# Antibody design against a PapB/FocB family regulator

The target is the PapB/FocB family fimbrial expression transcriptional regulator from Neptuniibacter halophilus.

Target sequence: MFKKGKTSPEHVALLLEQVPIRAGSQAVRDAATEYMVNGGSQPEIAAKYEVEQASISRLVSRLRELNDWAVNVAKYND

Starting antibody Fv, with heavy (H:) and light (L:) chains each numbered sequentially: VH: EVQLQESGPSLVKPSQTLSLTCSVTGDSVTSLQLSWIRKFPGNKLEYMGYITPLGSTSYHPSLKSRISITRDTSKNQHYLQLSSVTTEDTATYYCANILRGYWGEGTLVTVSA VL: DIVLTQSPATLSVTPGDSVSLSCRASQSVDTSLHWYQQKSHESPRLLIKYASTLMSGIPSRFSGSGSGTDFTLSINSVETEDFGMYFCQQHDLWPLTFGGGTKLEIK

Modelled complex:
């Protein structure tokens, strides 16, 4: 399940493998992971990881797009 | 109240590894993003890198081959290692949490033969 | 890397004067720009985060403004305790960078 606070660490990590690693992006990647795995407020997580909230929101949206793509591809494996 | 304190040698010889400790009180190293910043003679500041609450690191590109930032959660400390130092690494080194404004007192490290 | 150019390099004033310090970025950093004060033999002190948010415990005579590439730190009625170095720092693009500083000194 891809949902705030209910996504497994392994599920998030798998999706992140398809997001290019930019120099310095570890903080926003870890912030998005905490959000998806543990939930909580994006503003508070942004403060904790010293990133902008918008960066978390954009990465989460990108991970959702990747997840949706993977679900659609999986339909052709049945 | 969160406090940060740097410790380590004040003099390091060229080609050796500089090793510094940041001791954290008032909060856990797993609840804070912790950074190393250095100030060169001449008042130039360089953001060297950070370690996240989850333990991931990012490093300044010019230092990436020589720098390591680690932590020990049981001691509530994080560490800087900078290998193959030269006199150009002479600086005051700070550990910090940037957005809460917590900075250590800084420690001057001189690299000299 | 994003280059932050601070001007002037040195600003000489009399206590009671109001001053503005400039920080110009080589490309847009939106509002991800912080201001620090550093006095001799002290650690940097965060004054303003995200261009305009005053940190707790910082006197209200300090204010920040700007977005994009042009940022200003203003000090209304400088006090003797305000003399020292002022740095801007961008938090938008890795690697994070600092400006070269403005020295605020007594005339």
């Amino acid at each position: 399940m891809f949902k705030k606070g209910k996504t497994s660490p392994e599920h998030v990590a798998l999706l992140l493998e398809q997001v290019p690693i930019r120099a310095g992006s570890q903080a926003v990647r870890d912030a998005a992971t905490e959000y998806m795995v543990n939930g909580g407020s994006q503003p508070e997580i942004a403060a904790k990881y010293e990133v902008e909230q918008a960066s978390i929101s954009r990465l989460v949206s990108r991970l959702r797009e990747l997840n949706d793509w993977a679900v659609n591809v999986a339909k052709y494996n049945d | 109240e969160v406090q940060l304190q740097e410790s380590g040698p004040s003099l390091v010889k060229p080609s050796q590894t500089l090793s510094l400790t940041c001791s954290v009180t008032g909060d856990s190293v797993t609840s804070l993003q912790l950074s190393w910043i250095r100030k060169f003679p001449g008042n130039k500041l360089e953001y060297m890198g950070y370690i996240t609450p989850l333990g991931s690191t990012s490093y300044h590109p010019s230092l990436k081959s020589r720098i390591s930032i680690t932590r020990d959660t049981s001691k509530n400390q994080h560490y800087l290692q900078l290998s193959s130092v030269t006199t150009e690494d002479t600086a005051t080194y700070y550990c910090a949490n940037i957005l809460r404004g917590y900075w250590g007192e800084g420690t001057l490290v001189t690299v000299s033969a | 890397d994003i280059v932050l150019t601070q001007s002037p390099a040195t600003l000489s004033v009399t206590p009671g004067d109001s001053v503005s310090l400039s920080c110009r970025a080589s490309q847009s950093v939106d509002t991800s720009l912080h201001w620090y004060q550093q006095k001799s033999h002290e650690s940097p002190r965060l004054l303003i985060k995200y261009a305009s948010t005053l940190m707790s415990g910082i006197p209200s005579r300090f204010s920040g403004s700007g977005s994009g590439t042009d940022f200003t730190l203003s000090i209304n009625s400088v006090e003797t305790e305000d003399f020292g170095m002022y740095f801007c720092q961008q938090h938008d693009l890795w690697p994070l960078t600092f400006g070269g500083g403005t020295k605020l000194e007594i005339k």

All structures and outcomes here are computed, and none has been checked by experiment.

## Around target E50 and E52

Step 1. H:L99, in CDR-H3, lies against target E50 and hydrogen-bonds to it through its backbone. What follows from changing L to V at position H:99?

Prediction: Affinity decreases, so the starting design remains the template, the best design so far. Valine keeps both contacts, but H:Y50 loses its hydrogen bond to the backbone of target G24. The shorter side chain, branched near the backbone, may seat the antibody differently.

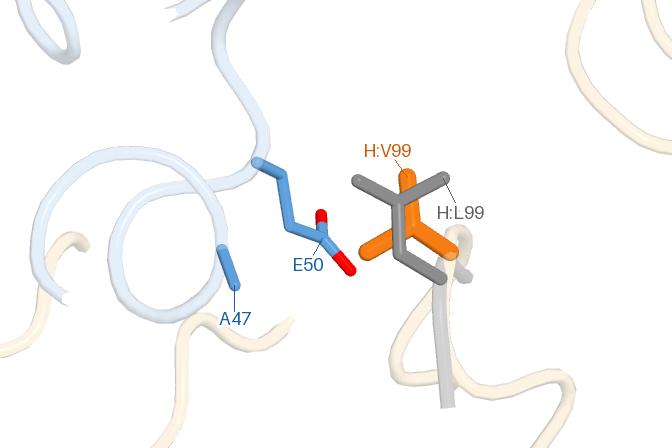
L to V at H:99 near target A47 and E50, with the old side chain gray, the new one orange and target residues blue. The close-ups each come from a single predicted structure, whose polar contacts are dashed; the description keeps to bonds found in a majority of the models.

Step 2. L:Y50, in CDR-L2, only grazes target V51 and E52. What does Y to R at position L:50 do?

Prediction: Affinity decreases sharply. Arginine forms a salt bridge with target E52, but H:I98 no longer rests against target E50. The tyrosine ring may help position the neighboring heavy-chain loop, a role that a charge pair would not replace.

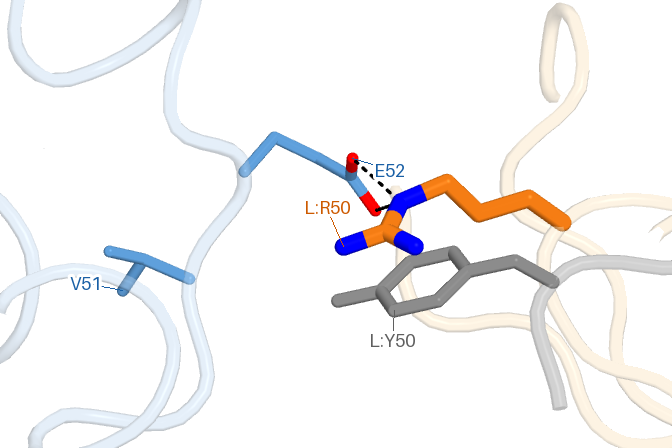
Y to R at L:50, with target V51 and E52.

## Across both ends of the site

Step 3. H:Y50, in CDR-H2, hydrogen-bonds to the backbone of target G24 and A27 and leans on A27, while H:L99 holds target E50. How does the design fare with Y to H at position H:50 and L to I at position H:99?

Prediction: There is a large decrease in affinity. The complex cannot be modelled reliably, so the new contacts are unknown. Histidine may be too short to make tyrosine's hydrogen bonds, but either change could be responsible.

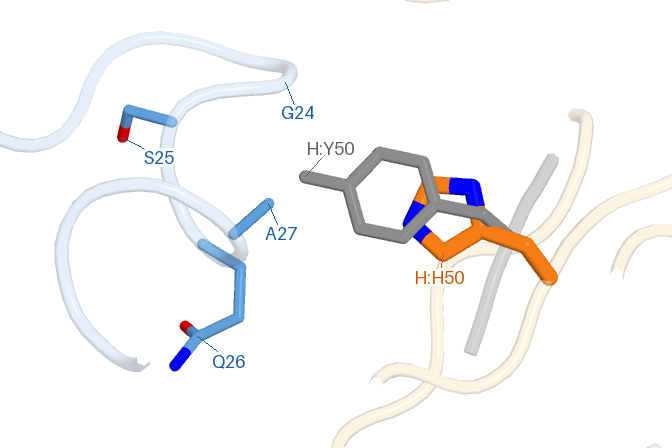
Y to H at H:50, with target G24, S25, Q26 and A27.

Step 4. L:Y50 sits at the margin of target V51 and E52. What about Y to H at position L:50?

Prediction: Affinity decreases steeply. Histidine hydrogen-bonds to target E52, and the contact between H:I98 and target E50 disappears, as it does with arginine. A smaller, more polar ring apparently cannot stand in for tyrosine.

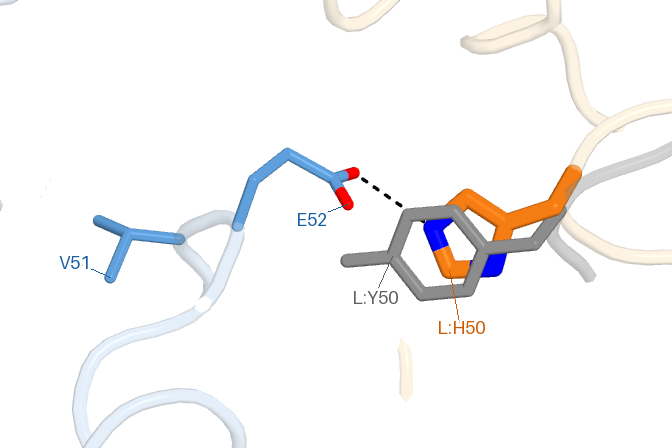
Y to H at L:50, with target V51 and E52.

Step 5. H:S31, in CDR-H1, brushes target K48, and H:L54, in CDR-H2, nestles against target D30 and Y49. What is the effect of S to F at position H:31 with L to F at position H:54?

Prediction: The pair brings a large decrease in affinity, and no dependable binding arrangement emerges. The added rings may crowd the target's helical surface, though their effects cannot be separated.

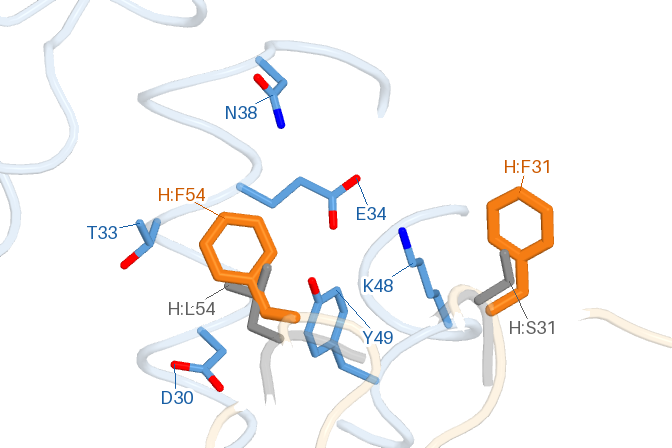
L to F at H:54 and S to F at H:31, with target residues including D30, K48 and Y49.

Step 6. L:Y50 skims target V51 and E52, and L:D92, in CDR-L3, puts a negative charge near the acidic E52. What comes of Y to K at position L:50 and D to V at position L:92?

Prediction: Affinity decreases. Lysine makes a salt bridge with target E52, valine finds no lasting contact, and H:I98 again parts from target E50. All three replacements of L:Y50 share that loss, which suggests a supporting role for the tyrosine. Removing the repulsion at L:92 may soften the cost, but that change is not tested alone.

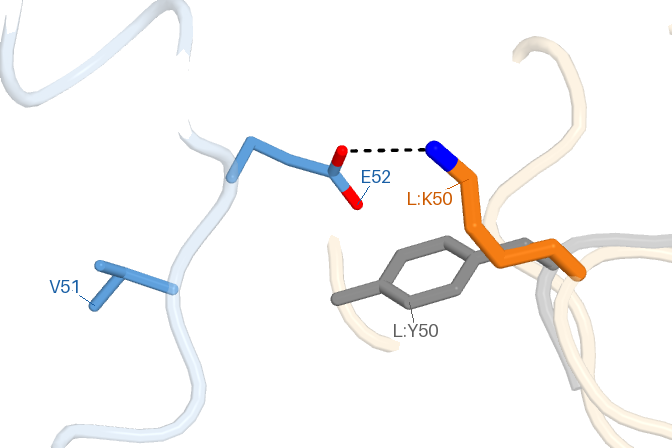
Y to K at L:50, with target V51 and E52.

## The CDR3 loops and their neighbors

Step 7. H:I98 lies against target E50 and bonds to it through its own backbone. L:H91 also touches E50 and hydrogen-bonds to that residue's backbone. What happens with I to L at position H:98 and H to R at position L:91?

Prediction: Affinity increases, and both changes enter the template. Arginine keeps the hydrogen bond and adds a salt bridge to target E50. Leucine retains the backbone bond without the packing, and L:S32 loses its hydrogen bond to target E52. Pairing a charge with the already surrounded E50 plausibly outweighs those losses, although neither change can take the credit alone.

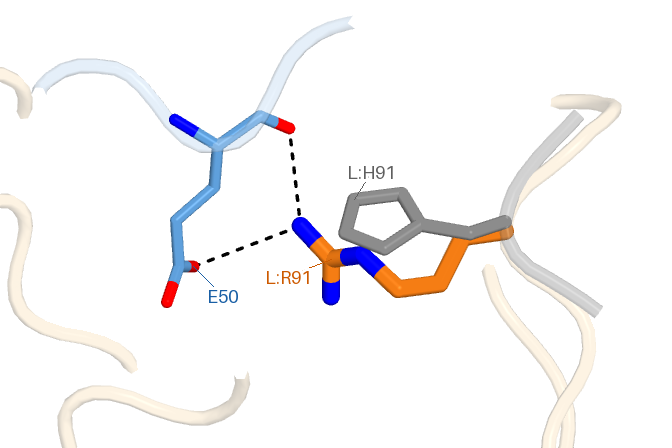
H to R at L:91, with target E50.

Step 8. H:T30, in CDR-H1, has only a glancing contact with target K48. How does T to Y at position H:30 turn out?

Prediction: Affinity decreases. Tyrosine makes no consistent contact with the target, while H:L54 gains one with target T33. The contacts do not explain the decrease.

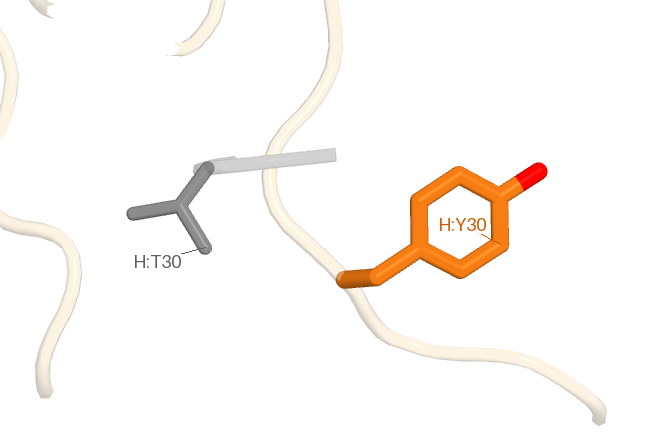
T to Y at H:30, with the old binder laid onto the new pose and no target residue close enough to be drawn.

Step 9. In the template, L:S32 of CDR-L1 just reaches target E52. What does S to N at position L:32 bring?

Prediction: An increase in affinity makes this the new template. Asparagine also meets target E52 only lightly, so the contacts offer no clear reason. Its longer amide side chain may suit this polar edge.

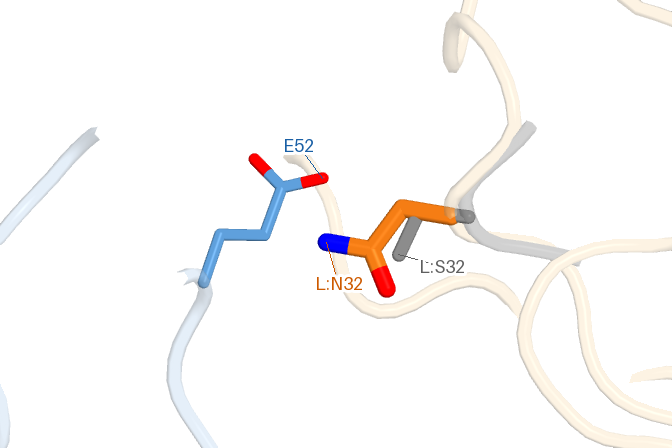
S to N at L:32, with target E52.

## CDR-H2 and the loops facing target E50

Step 10. H:T52 hydrogen-bonds to target D30 and fits against A27, D30 and Y49. Beside it, H:P53 rests on target K48 and Y49. What results from T to A at position H:52 with P to F at position H:53?

Prediction: Affinity decreases greatly, and the placement of the antibody becomes uncertain. Alanine lacks the hydroxyl that can bond to D30, and phenylalanine replaces a compact, loop-stiffening residue with a bulky one. Either could upset the fit.

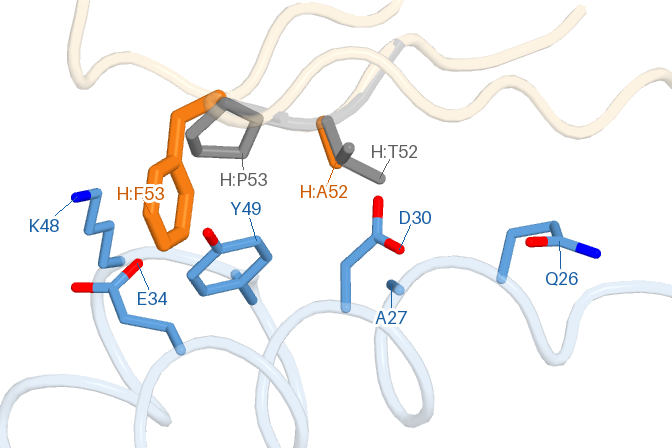
T to A at H:52 and P to F at H:53, laid onto the earlier design's pose, with target residues including D30, K48 and Y49.

Step 11. H:L99 still touches target E50 and bonds to it through its backbone. What does L to V at position H:99 do in the current template?

Prediction: Affinity again decreases. Valine keeps those contacts and also reaches target A47. H:N97 gains a hydrogen bond to target E50, L:N32 and L:Y50 gain bonds to target E52, and L:D92 no longer sits close to E52. These apparent gains leave the outcome unexplained, a reminder that more contacts need not mean a better fit.

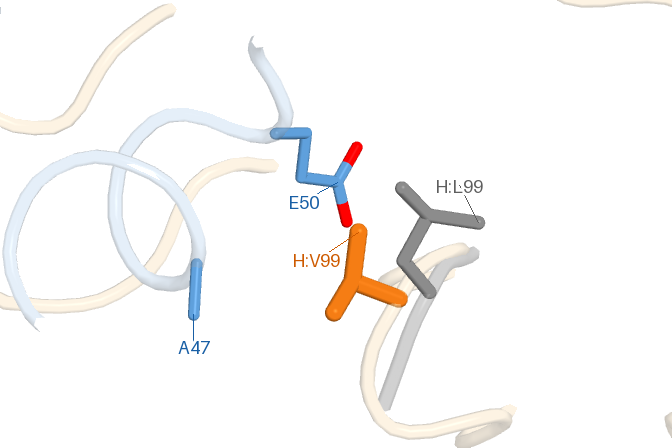
L to V at H:99, with target A47 and E50.

Step 12. H:L54 covers target D30, T33 and Y49, while L:R91 grips target E50 by packing, a hydrogen bond and a salt bridge. What is the outcome of L to N at position H:54 and R to G at position L:91?

Prediction: The decrease in affinity is large. Asparagine touches only target Y49, glycine has no stable contact, and H:Y50 loses a hydrogen bond to the backbone of target Q26. Giving up nonpolar cover and a charge pair together probably accounts for the result, in unknown shares.

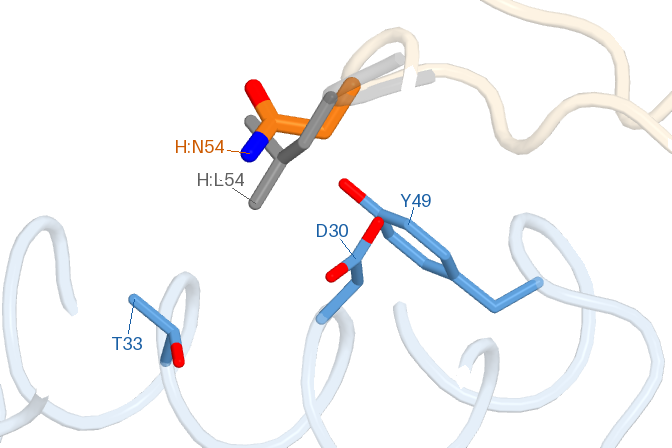
L to N at H:54, with target D30, T33 and Y49.

Step 13. H:S58, in CDR-H2, lightly brushes target G24, S25 and Q26. What follows from S to A at position H:58?

Prediction: Affinity increases, and the change is carried forward. Alanine stays in faint contact with target G24 and Q26. The contacts reveal little, but shedding a hydroxyl that has no steady partner on the target may make this edge easier to bury.

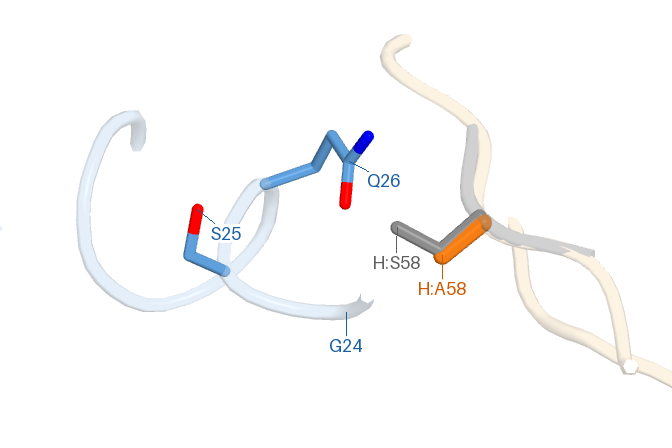
S to A at H:58, with target G24, S25 and Q26.

Step 14. With H:A58 in place, H:L99 keeps its packing and backbone bond to target E50. How does L to V at position H:99 fare here?

Prediction: Once more, affinity decreases. The contacts shift as in step 11, and L:R91 also loses its salt bridge to target E50. The side effects vary between templates, so the simplest inference is that leucine's shape suits this site better.

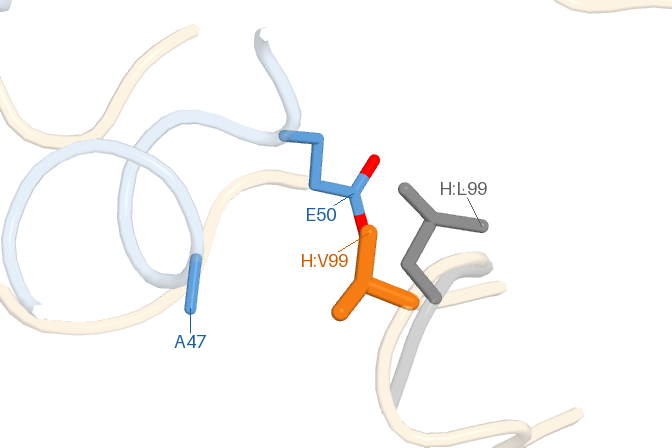
L to V at H:99, shown beside target A47 and E50.

Step 15. H:S35, in CDR-H1, and H:N97, in CDR-H3, each make only slight contact with target E50. What happens with S to N at position H:35 and N to A at position H:97?

Prediction: Affinity increases, and both changes are kept. H:N35 hydrogen-bonds to target E50, H:A97 stays at its fringe, and H:L54 gains contact with target T33. Alanine may make room for the new amide to reach the glutamate, but the changes are only tested together.

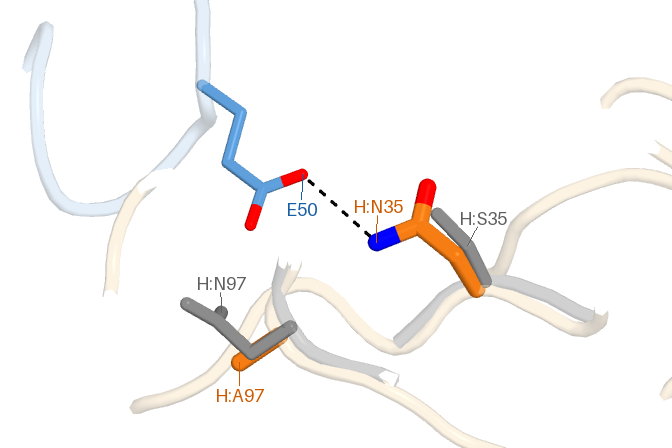
S to N at H:35 and N to A at H:97, with target E50.

## The whole interface

The best design is the template after step 15, which carries H:N35, H:A58, H:A97, H:L98, L:N32 and L:R91. Its predicted affinity is far higher than that of the starting design, and its interface is modelled with confidence.

Final sequence: VH: EVQLQESGPSLVKPSQTLSLTCSVTGDSVTSLQLNWIRKFPGNKLEYMGYITPLGSTAYHPSLKSRISITRDTSKNQHYLQLSSVTTEDTATYYCAALLRGYWGEGTLVTVSA VL: DIVLTQSPATLSVTPGDSVSLSCRASQSVDTNLHWYQQKSHESPRLLIKYASTLMSGIPSRFSGSGSGTDFTLSINSVETEDFGMYFCQQRDLWPLTFGGGTKLEIK

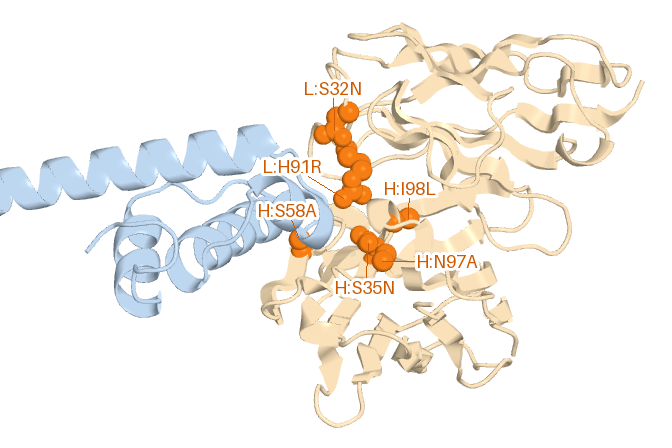
The final complex, with the target pale blue, the binder pale orange and side chains that differ from the start as orange spheres.

The predictions favor a binder that surrounds target E50 with complementary partners: a positive charge at L:R91, an amide at H:N35, and backbone hydrogen bonds from H:L98 and H:L99. H:Q33 adds packing there and bonds to the backbone of target Y49.

Across the target's helices, they favor keeping H:Y50 for backbone bonds along G24 to A27, small hydroxyl side chains at H:T52 and H:S56 for D30, and nonpolar H:P53 and H:L54 against Y49. L:W94 covers target A23 and G24. Several of these residues are changed only in pairs or not at all, so their individual worth is uncertain. At the edges, alanine is preferred at H:58, asparagine at L:32 and tyrosine at L:50.

The predictions argue against valine at H:99, tyrosine at H:30, the paired changes that put phenylalanine at H:31, H:53 or H:54, and trading L:Y50 for a side chain that pairs with target E52.